# Walking the Interface of a Minibinder for Phosphopantetheine Adenylyltransferase

The target is phosphopantetheine adenylyltransferase from Spirochaetota, possibly one domain of it.

Target sequence: MPKVIYPGSFDPPTYGHLNIIERAARIFESVEVVISVNPRKKSTFSPDERKALLDDLVRGMANVSIVVWDGLVVDYAKATGAQVIIRGVRALGDFAHEFELAMLNKGLDPEVETIFIPTDPQYFVLRSSAIKEIVSFGGDVSSLVPSSVERALRERLGEEGRR

Starting binder sequence: GKKISAVELAKRQRRAFFKAYDFVKENRGKMSDEELKEEVYKMFKEFKDEMAKYSNADVLLAKLDEEELRKLADEFVDFALKRAEKEDNQ

Co-folded model of the target and the binder:
Amino acid sequence: MPKVIYPGSFDPPTYGHLNIIERAARIFESVEVVISVNPRKKSTFSPDERKALLDDLVRGMANVSIVVWDGLVVDYAKATGAQVIIRGVRALGDFAHEFELAMLNKGLDPEVETIFIPTDPQYFVLRSSAIKEIVSFGGDVSSLVPSSVERALRERLGEEGRR
Amino acid sequence: GKKISAVELAKRQRRAFFKAYDFVKENRGKMSDEELKEEVYKMFKEFKDEMAKYSNADVLLAKLDEEELRKLADEFVDFALKRAEKEDNQ
Repeated sequence: MPKVIYPGSFDPPTYGHLNIIERAARIFESVEVVISVNPRKKSTFSPDERKALLDDLVRGMANVSIVVWDGLVVDYAKATGAQVIIRGVRALGDFAHEFELAMLNKGLDPEVETIFIPTDPQYFVLRSSAIKEIVSFGGDVSSLVPSSVERALRERLGEEGRR
Repeated sequence: GKKISAVELAKRQRRAFFKAYDFVKENRGKMSDEELKEEVYKMFKEFKDEMAKYSNADVLLAKLDEEELRKLADEFVDFALKRAEKEDNQ
């Protein structure tokens, strides 16, 4: 069965991400969550910290693994034989951009396909920056991120003070 | 219900989008934007209806309700018209 990969920053991991991972794990034989490294973006958590959080969160999902990759997702797919990339689509306005990216990836590697999975509406309007901001003001994000992630956010953002 | 492989599901959704794209490209200027949007919506709905026989077709076109699917079709036609214009100018 072909390997399916779900790339993202996961900084931090959220219930929205877990929703997509869980749905993918029910659909496909194996799912690999690929933590993308973007050296141009300031991250809240290192790639290793993000991997540790995700490893814990998917422990009950035997067909899910987490890896870190520094490079193009299509290159990862070629190196590992993955044939399908999962993209979450939050809002309908996002779709044109995601479709264009999928077309580009197909041009770079004709053997790769993209599946678009709609994000559950309850999660699709909140960006990681909004979650981080809420936590920095002492707000409650327990409905948006798992408790381990919320603890990590409070330790990181509370210890550093406000943004 | 029946299951569909990840690769086949991805290929079918891509083909549905490319069929719609080719349709818009071939018929722009011959049909109004409203007519293009209605026909693309019909294509997306046909895909959605076809996927209903699979228990694991948890993908965008299969999961959107009718209102959301119409909005997606509208946005796709707008995208396709812009992209076709760029291709002509190359």

Every structure and every statement about binding here is inferred from computed models; nothing was measured.

## The start of helix 1 and the face of helix 3

Let's talk about A6W/N56I/K63W, trial 1, made on the starting design. Together these mutations are predicted to hurt binding to the target, so the start remains the running best. A6 sits early in helix 1 against the target's F28, and W6 spreads onto I27 and I115 as well. In the loop before helix 3, N56 lightly meets the target's I27, while I56 has no lasting contact. Nearby, K63 rests on P118, and W63 adds R23. Two of the three positions gain contacts, so the contacts don't explain the loss, and the trial can't say which mutation matters.

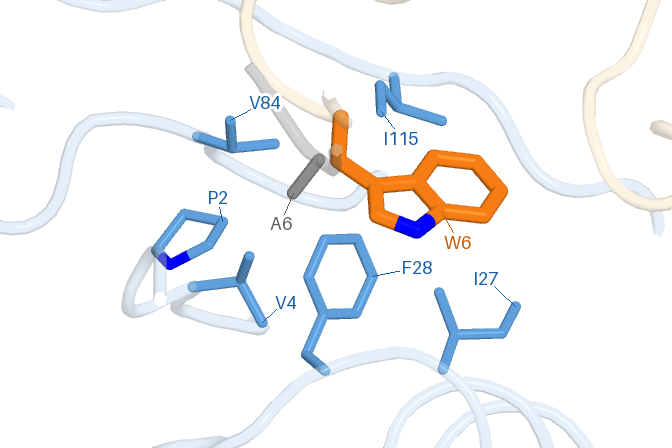
A6W beside the target's I27, F28 and I115, with the old side chain in gray, the new one in orange and the target's residues in blue. The close-ups each come from a single predicted structure, whose polar contacts are dashed; the text goes by what most predictions agree on, which may be fewer bonds.

With L72F applied in trial 2, binding to the target is presumably enhanced, and by a large margin. This variant becomes the running best. Residue 72 lies on helix 3, where both L72 and F72 meet the target's L92 and F95. The new side chain is larger, which probably lets it cover more of this hydrophobic patch. Elsewhere, the binder's Q13 gains a side-chain hydrogen bond to the backbone of the target's F116, although D58 loses its salt bridge with R23.

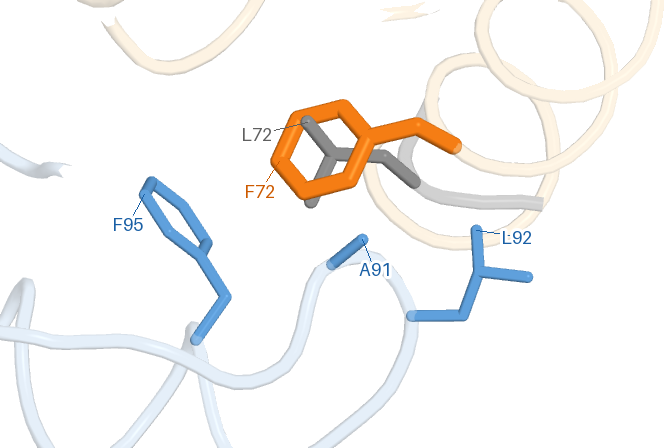
L72F on helix 3, with the target's A91, L92 and F95.

The likely effect of L9E/F72I/F79M, trial 3, is that binding gets much weaker. The running best stays as it was. Before the change, L9 on helix 1 touches the target's F28 and I115, F72 touches L92 and F95, and F79 touches A96 and F99. Afterwards the model gives no dependable placement for any of the three, so the new contacts can't be read. An acid at position 9 would plausibly suit those hydrophobic neighbors poorly, but the three mutations arrive together and none can be singled out.

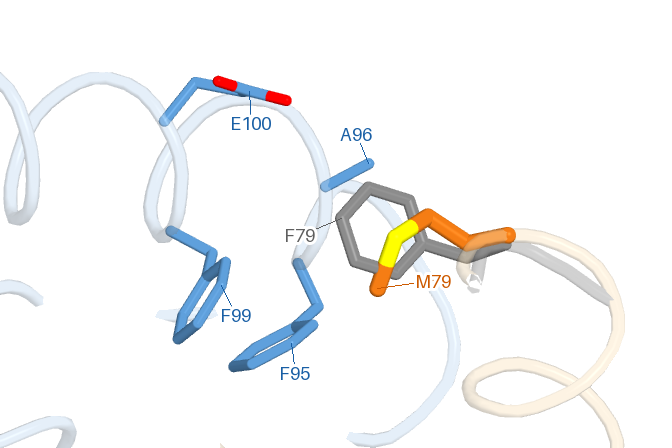
F79M, laid onto the earlier design's pose, near the target's F95, A96, F99 and E100.

## The middle of helix 1

The R14F variant, trial 4, will lose much of its affinity for the target, according to the prediction, and it is set aside. R14 forms a salt bridge with the target's E113, even though the positive K106 is close by. F14 turns to F99 and A102 instead. The binder's D58 regains its salt bridge with R23, yet the prediction still falls sharply. A likely reason is that the hydrophobic contacts gained don't make up for the lost charge pairing with E113.

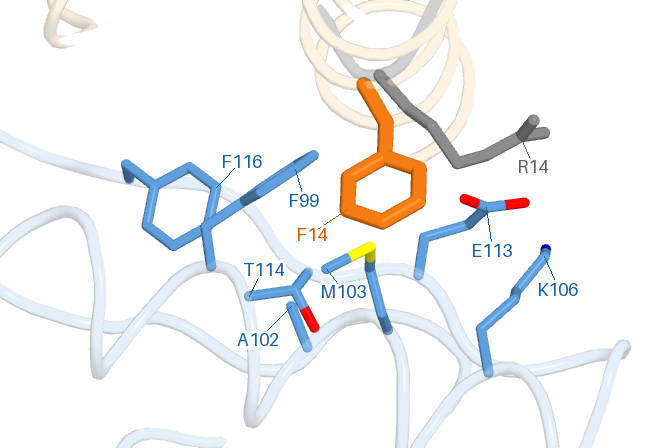
R14F on helix 1, with the target's F99, A102, K106 and E113.

F17H / the target: predicted unfavorable. Trial 5 leaves the running best unchanged. One turn along helix 1 from R14, F17 sits among the target's F95, F99 and F116, and H17 still reaches all three. What changes is the character of the side chain: histidine is smaller and more polar than phenylalanine, and so probably a poorer partner for three aromatic rings. Two side-chain hydrogen bonds to the target's backbone also disappear, from Q13 to F116 and from N56 to I27.

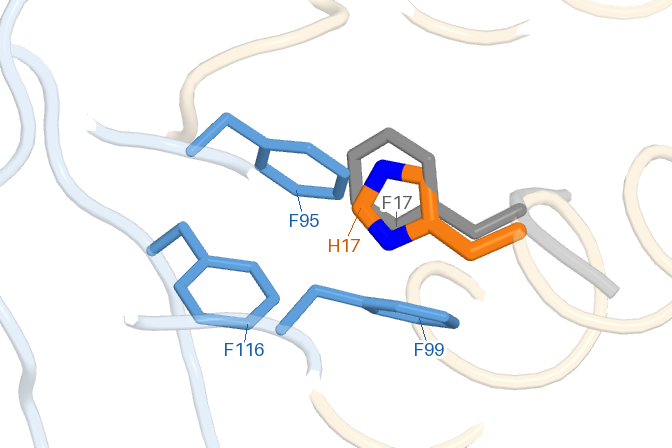
F17H among the target's F95, F99 and F116.

The predicted effect of A6L/F18K/K63Q on binding is strongly detrimental, so trial 6 is not carried forward. L6 touches more of the target than A6 does, adding P2, V4, V84 and I115 to F28. Q63 keeps the contact with P118. F18, by contrast, lies against F99 and M103, and K18 has no lasting contact there. Swapping a hydrophobic ring for a charged chain is a plausible source of the loss, but the trial doesn't isolate it.

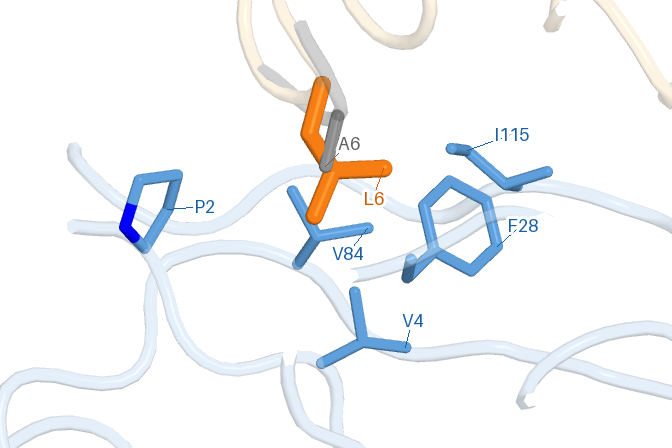
A6L on helix 1, with the target's P2, V4, F28, V84 and I115.

Let's talk about F18Y, trial 7, a single mutation at that same position. It is predicted to help binding to the target, and it becomes the running best. Y18 keeps the contacts with the target's F99 and M103. Tyrosine retains the aromatic ring and adds a hydroxyl, which seems to be tolerated well here. The hydroxyl makes no evident bond to the target, so the direct contacts only partly account for the gain. Nearby, R14 now also lies along K106, and D58 regains its salt bridge with R23.

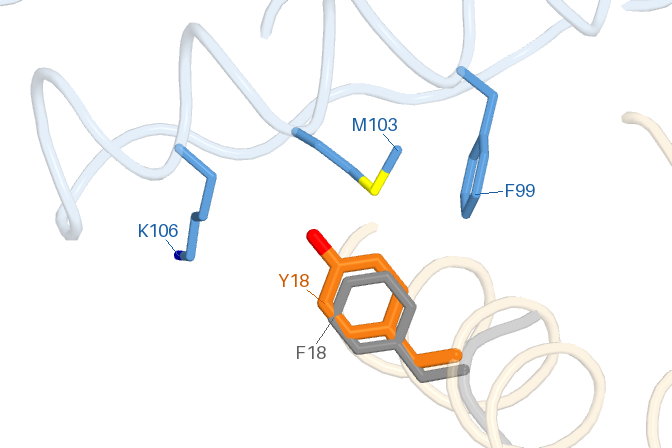
F18Y on helix 1, with the target's F99, M103 and K106.

## Helix 3 again, and the loop before it

With F79Y applied in trial 8, binding to the target is presumably maintained, and the running best stays in place. F79 is on helix 3, against the target's A96, F99 and E100. Y79 keeps all three contacts and adds a hydrogen bond to E100. That bond brings no predicted benefit, perhaps because a polar hydroxyl gives up contact with water to make it.

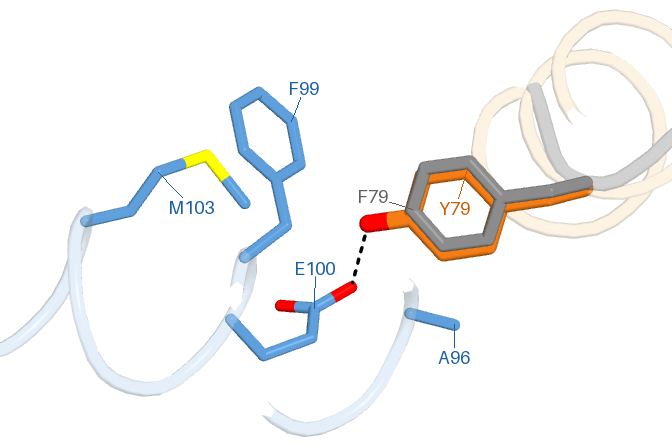
F79Y on helix 3, with the target's A96, F99 and E100.

The likely effect of Q13V/Y18R/L60I, trial 9, is that binding gets much weaker, so none of it is kept. In the running best, Q13's side chain hydrogen-bonds to the backbone of the target's F116, Y18 covers F99 and M103, and L60, in the loop, touches F95, F116 and P118. The variant has no dependable placement for any of the three new residues. Valine can't replace glutamine's side-chain hydrogen bond, which may contribute, but the three effects can't be separated.

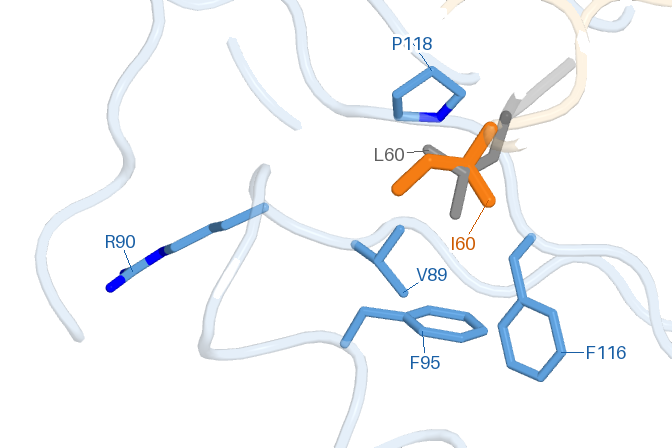
L60I in the loop before helix 3, with the target's V89, F95, F116 and P118.

The V59S variant, trial 10, will lose affinity for the target, by prediction, and the running best stands. V59 is L60's neighbor in the loop and rests on the target's I115. S59 only grazes I115, F116 and P118. Serine is smaller and more polar, so it probably covers this hydrophobic strand less well. Q13 also loses its contacts with F116.

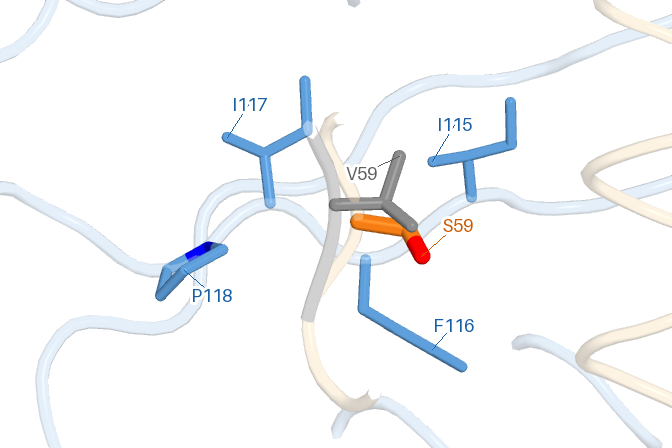
V59S in the loop, with the target's I115, F116 and P118.

K3R/A6D/K63S / the target: predicted favorable. Trial 11 becomes the running best. K3, near the start of the chain, has no lasting contact, whereas R3's side chain hydrogen-bonds to the backbone of the target's I27. D6 keeps A6's contact with F28, adds V4, and hydrogen-bonds through its side chain to the backbone of E29, despite the negative charge on E29 itself. S63 lightly touches R23 and P118. The two new hydrogen bonds plausibly help, though the trial can't divide the gain among the mutations.

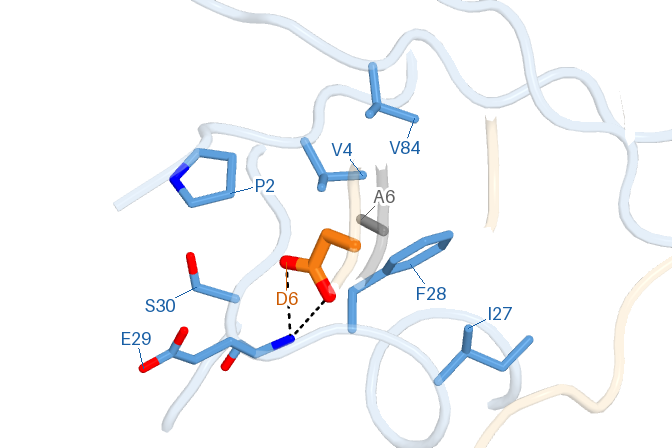
A6D at the start of helix 1, with the target's V4, F28 and E29.

The predicted effect of L60D on binding is strongly detrimental, and trial 12 is dropped. L60 touches the target's F95, F116 and P118 while its own backbone hydrogen-bonds with the backbone of F116. D60 has no dependable placement. Because this is a single mutation, the loss belongs to it: a negative charge probably fits badly where leucine meets hydrophobic residues.

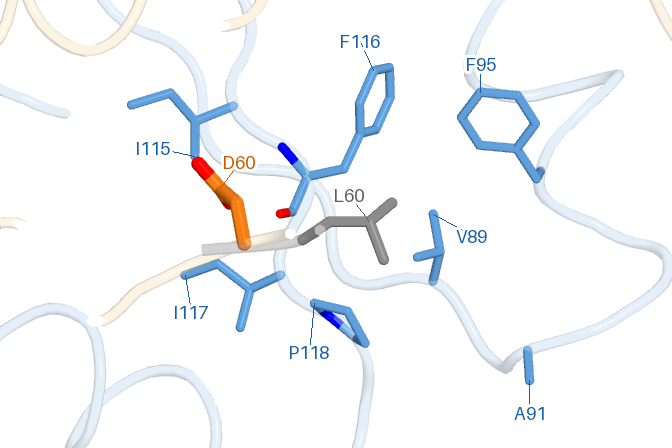
L60D in the loop, with the target's F95, F116 and P118.

Let's talk about D6S/L60I/E66D, trial 13. This combination is predicted to hurt binding to the target, and the running best is kept. S6 still touches F28 but loses V4 and the hydrogen bond to the backbone of E29. I60 keeps its backbone hydrogen bond with F116, loses F95, and picks up V89 and I117. Residue 66, on helix 3, has no lasting contact before or after. The lost bond at position 6 may matter, but the trial doesn't isolate it.

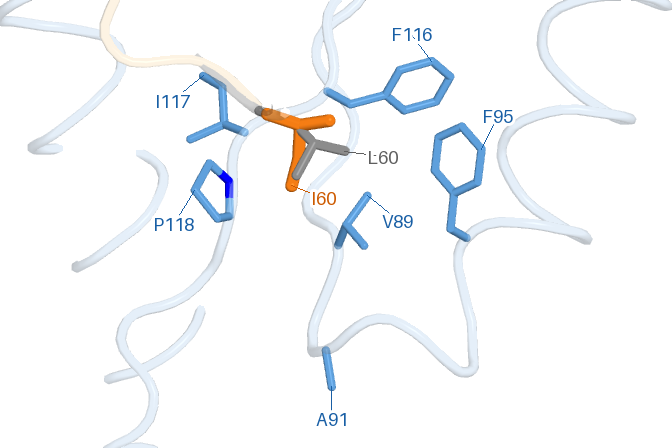
L60I in the loop, with the target's V89, F95, F116, I117 and P118.

## Helix 1 and position 72 once more

With D6Y/K11R/R14H applied in trial 14, binding to the target is presumably much reduced, and the running best holds. Y6 keeps the contacts with V4 and F28 and the hydrogen bond to the backbone of E29. R11 adds a salt bridge with E113 to K11's existing contact. H14 gives up R14's salt bridge with E113 and hydrogen-bonds to the backbone of T114 instead. Losing the R14 pairing is a plausible cause, in line with R14F, but three mutations changed at once.

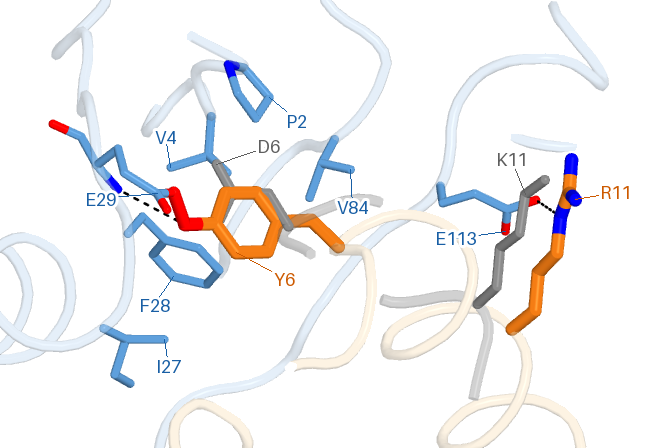
D6Y and K11R on helix 1, with the target's V4, F28, E29 and E113.

The likely effect of F72M, trial 15, is that binding gets neither stronger nor weaker, so F72 stays. F72 touches the target's A91 and F95; M72 touches L92 and F95. Methionine is flexible and hydrophobic, and apparently covers the patch about as well without an aromatic ring.

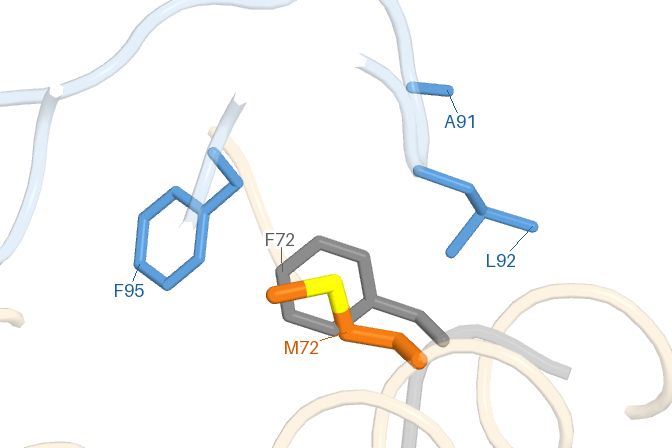
F72M on helix 3, with the target's A91, L92 and F95.

The F72W variant, trial 16, will keep the affinity of the running best, by prediction, and F72 is retained. W72 touches A91, L92 and F95, one residue more than F72, while the binder's F17 loses its contact with F116. The extra bulk seems to bring no net advantage.

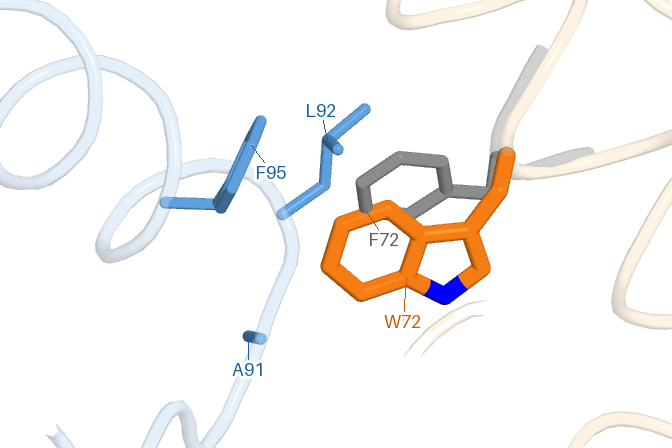
F72W on helix 3, with the target's A91, L92 and F95.

The overall best is therefore the variant from trial 11, which carries K3R, A6D, F18Y, K63S and L72F. It is predicted to bind far better than the start.

Final binder sequence: GKRISDVELAKRQRRAFYKAYDFVKENRGKMSDEELKEEVYKMFKEFKDEMAKYSNADVLLASLDEEELRKFADEFVDFALKRAEKEDNQ

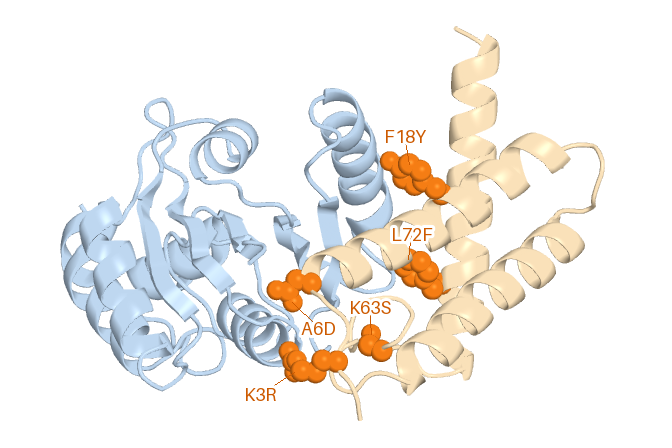
The whole final complex, with the target in pale blue, the binder in pale orange and the side chains that differ from the start as orange spheres.

## What this target wants from a binder

The predictions favor a hydrophobic core built on the target's F95, F99 and F116. Position 17 wants phenylalanine rather than histidine. Position 18 does best with tyrosine, and lysine and arginine there appear only in combinations that fare much worse. Position 79 accepts phenylalanine or tyrosine equally. At position 72, phenylalanine clearly beats leucine, while methionine and tryptophan match it, so hydrophobic size seems to matter more than an aromatic ring.

In the loop, valine is favored over serine at 59, and leucine far over aspartate at 60. Isoleucine at 60 is unresolved, having been tried only alongside other mutations.

Around this core, polar groups need specific partners. Position 14 wants arginine, facing E113, far more than phenylalanine. Q13's hydrogen bond to the backbone of F116 looks worth keeping, though its replacement was never tested alone. Arginine at 3, aspartate at 6 and serine at 63 are favored as a set, with their shares unknown.

The main things to avoid are an acid at position 60 and the loss of the charge pairing at position 14. More contacts alone are no guide: larger side chains at position 6 gained several, yet appeared only in combinations predicted to bind worse.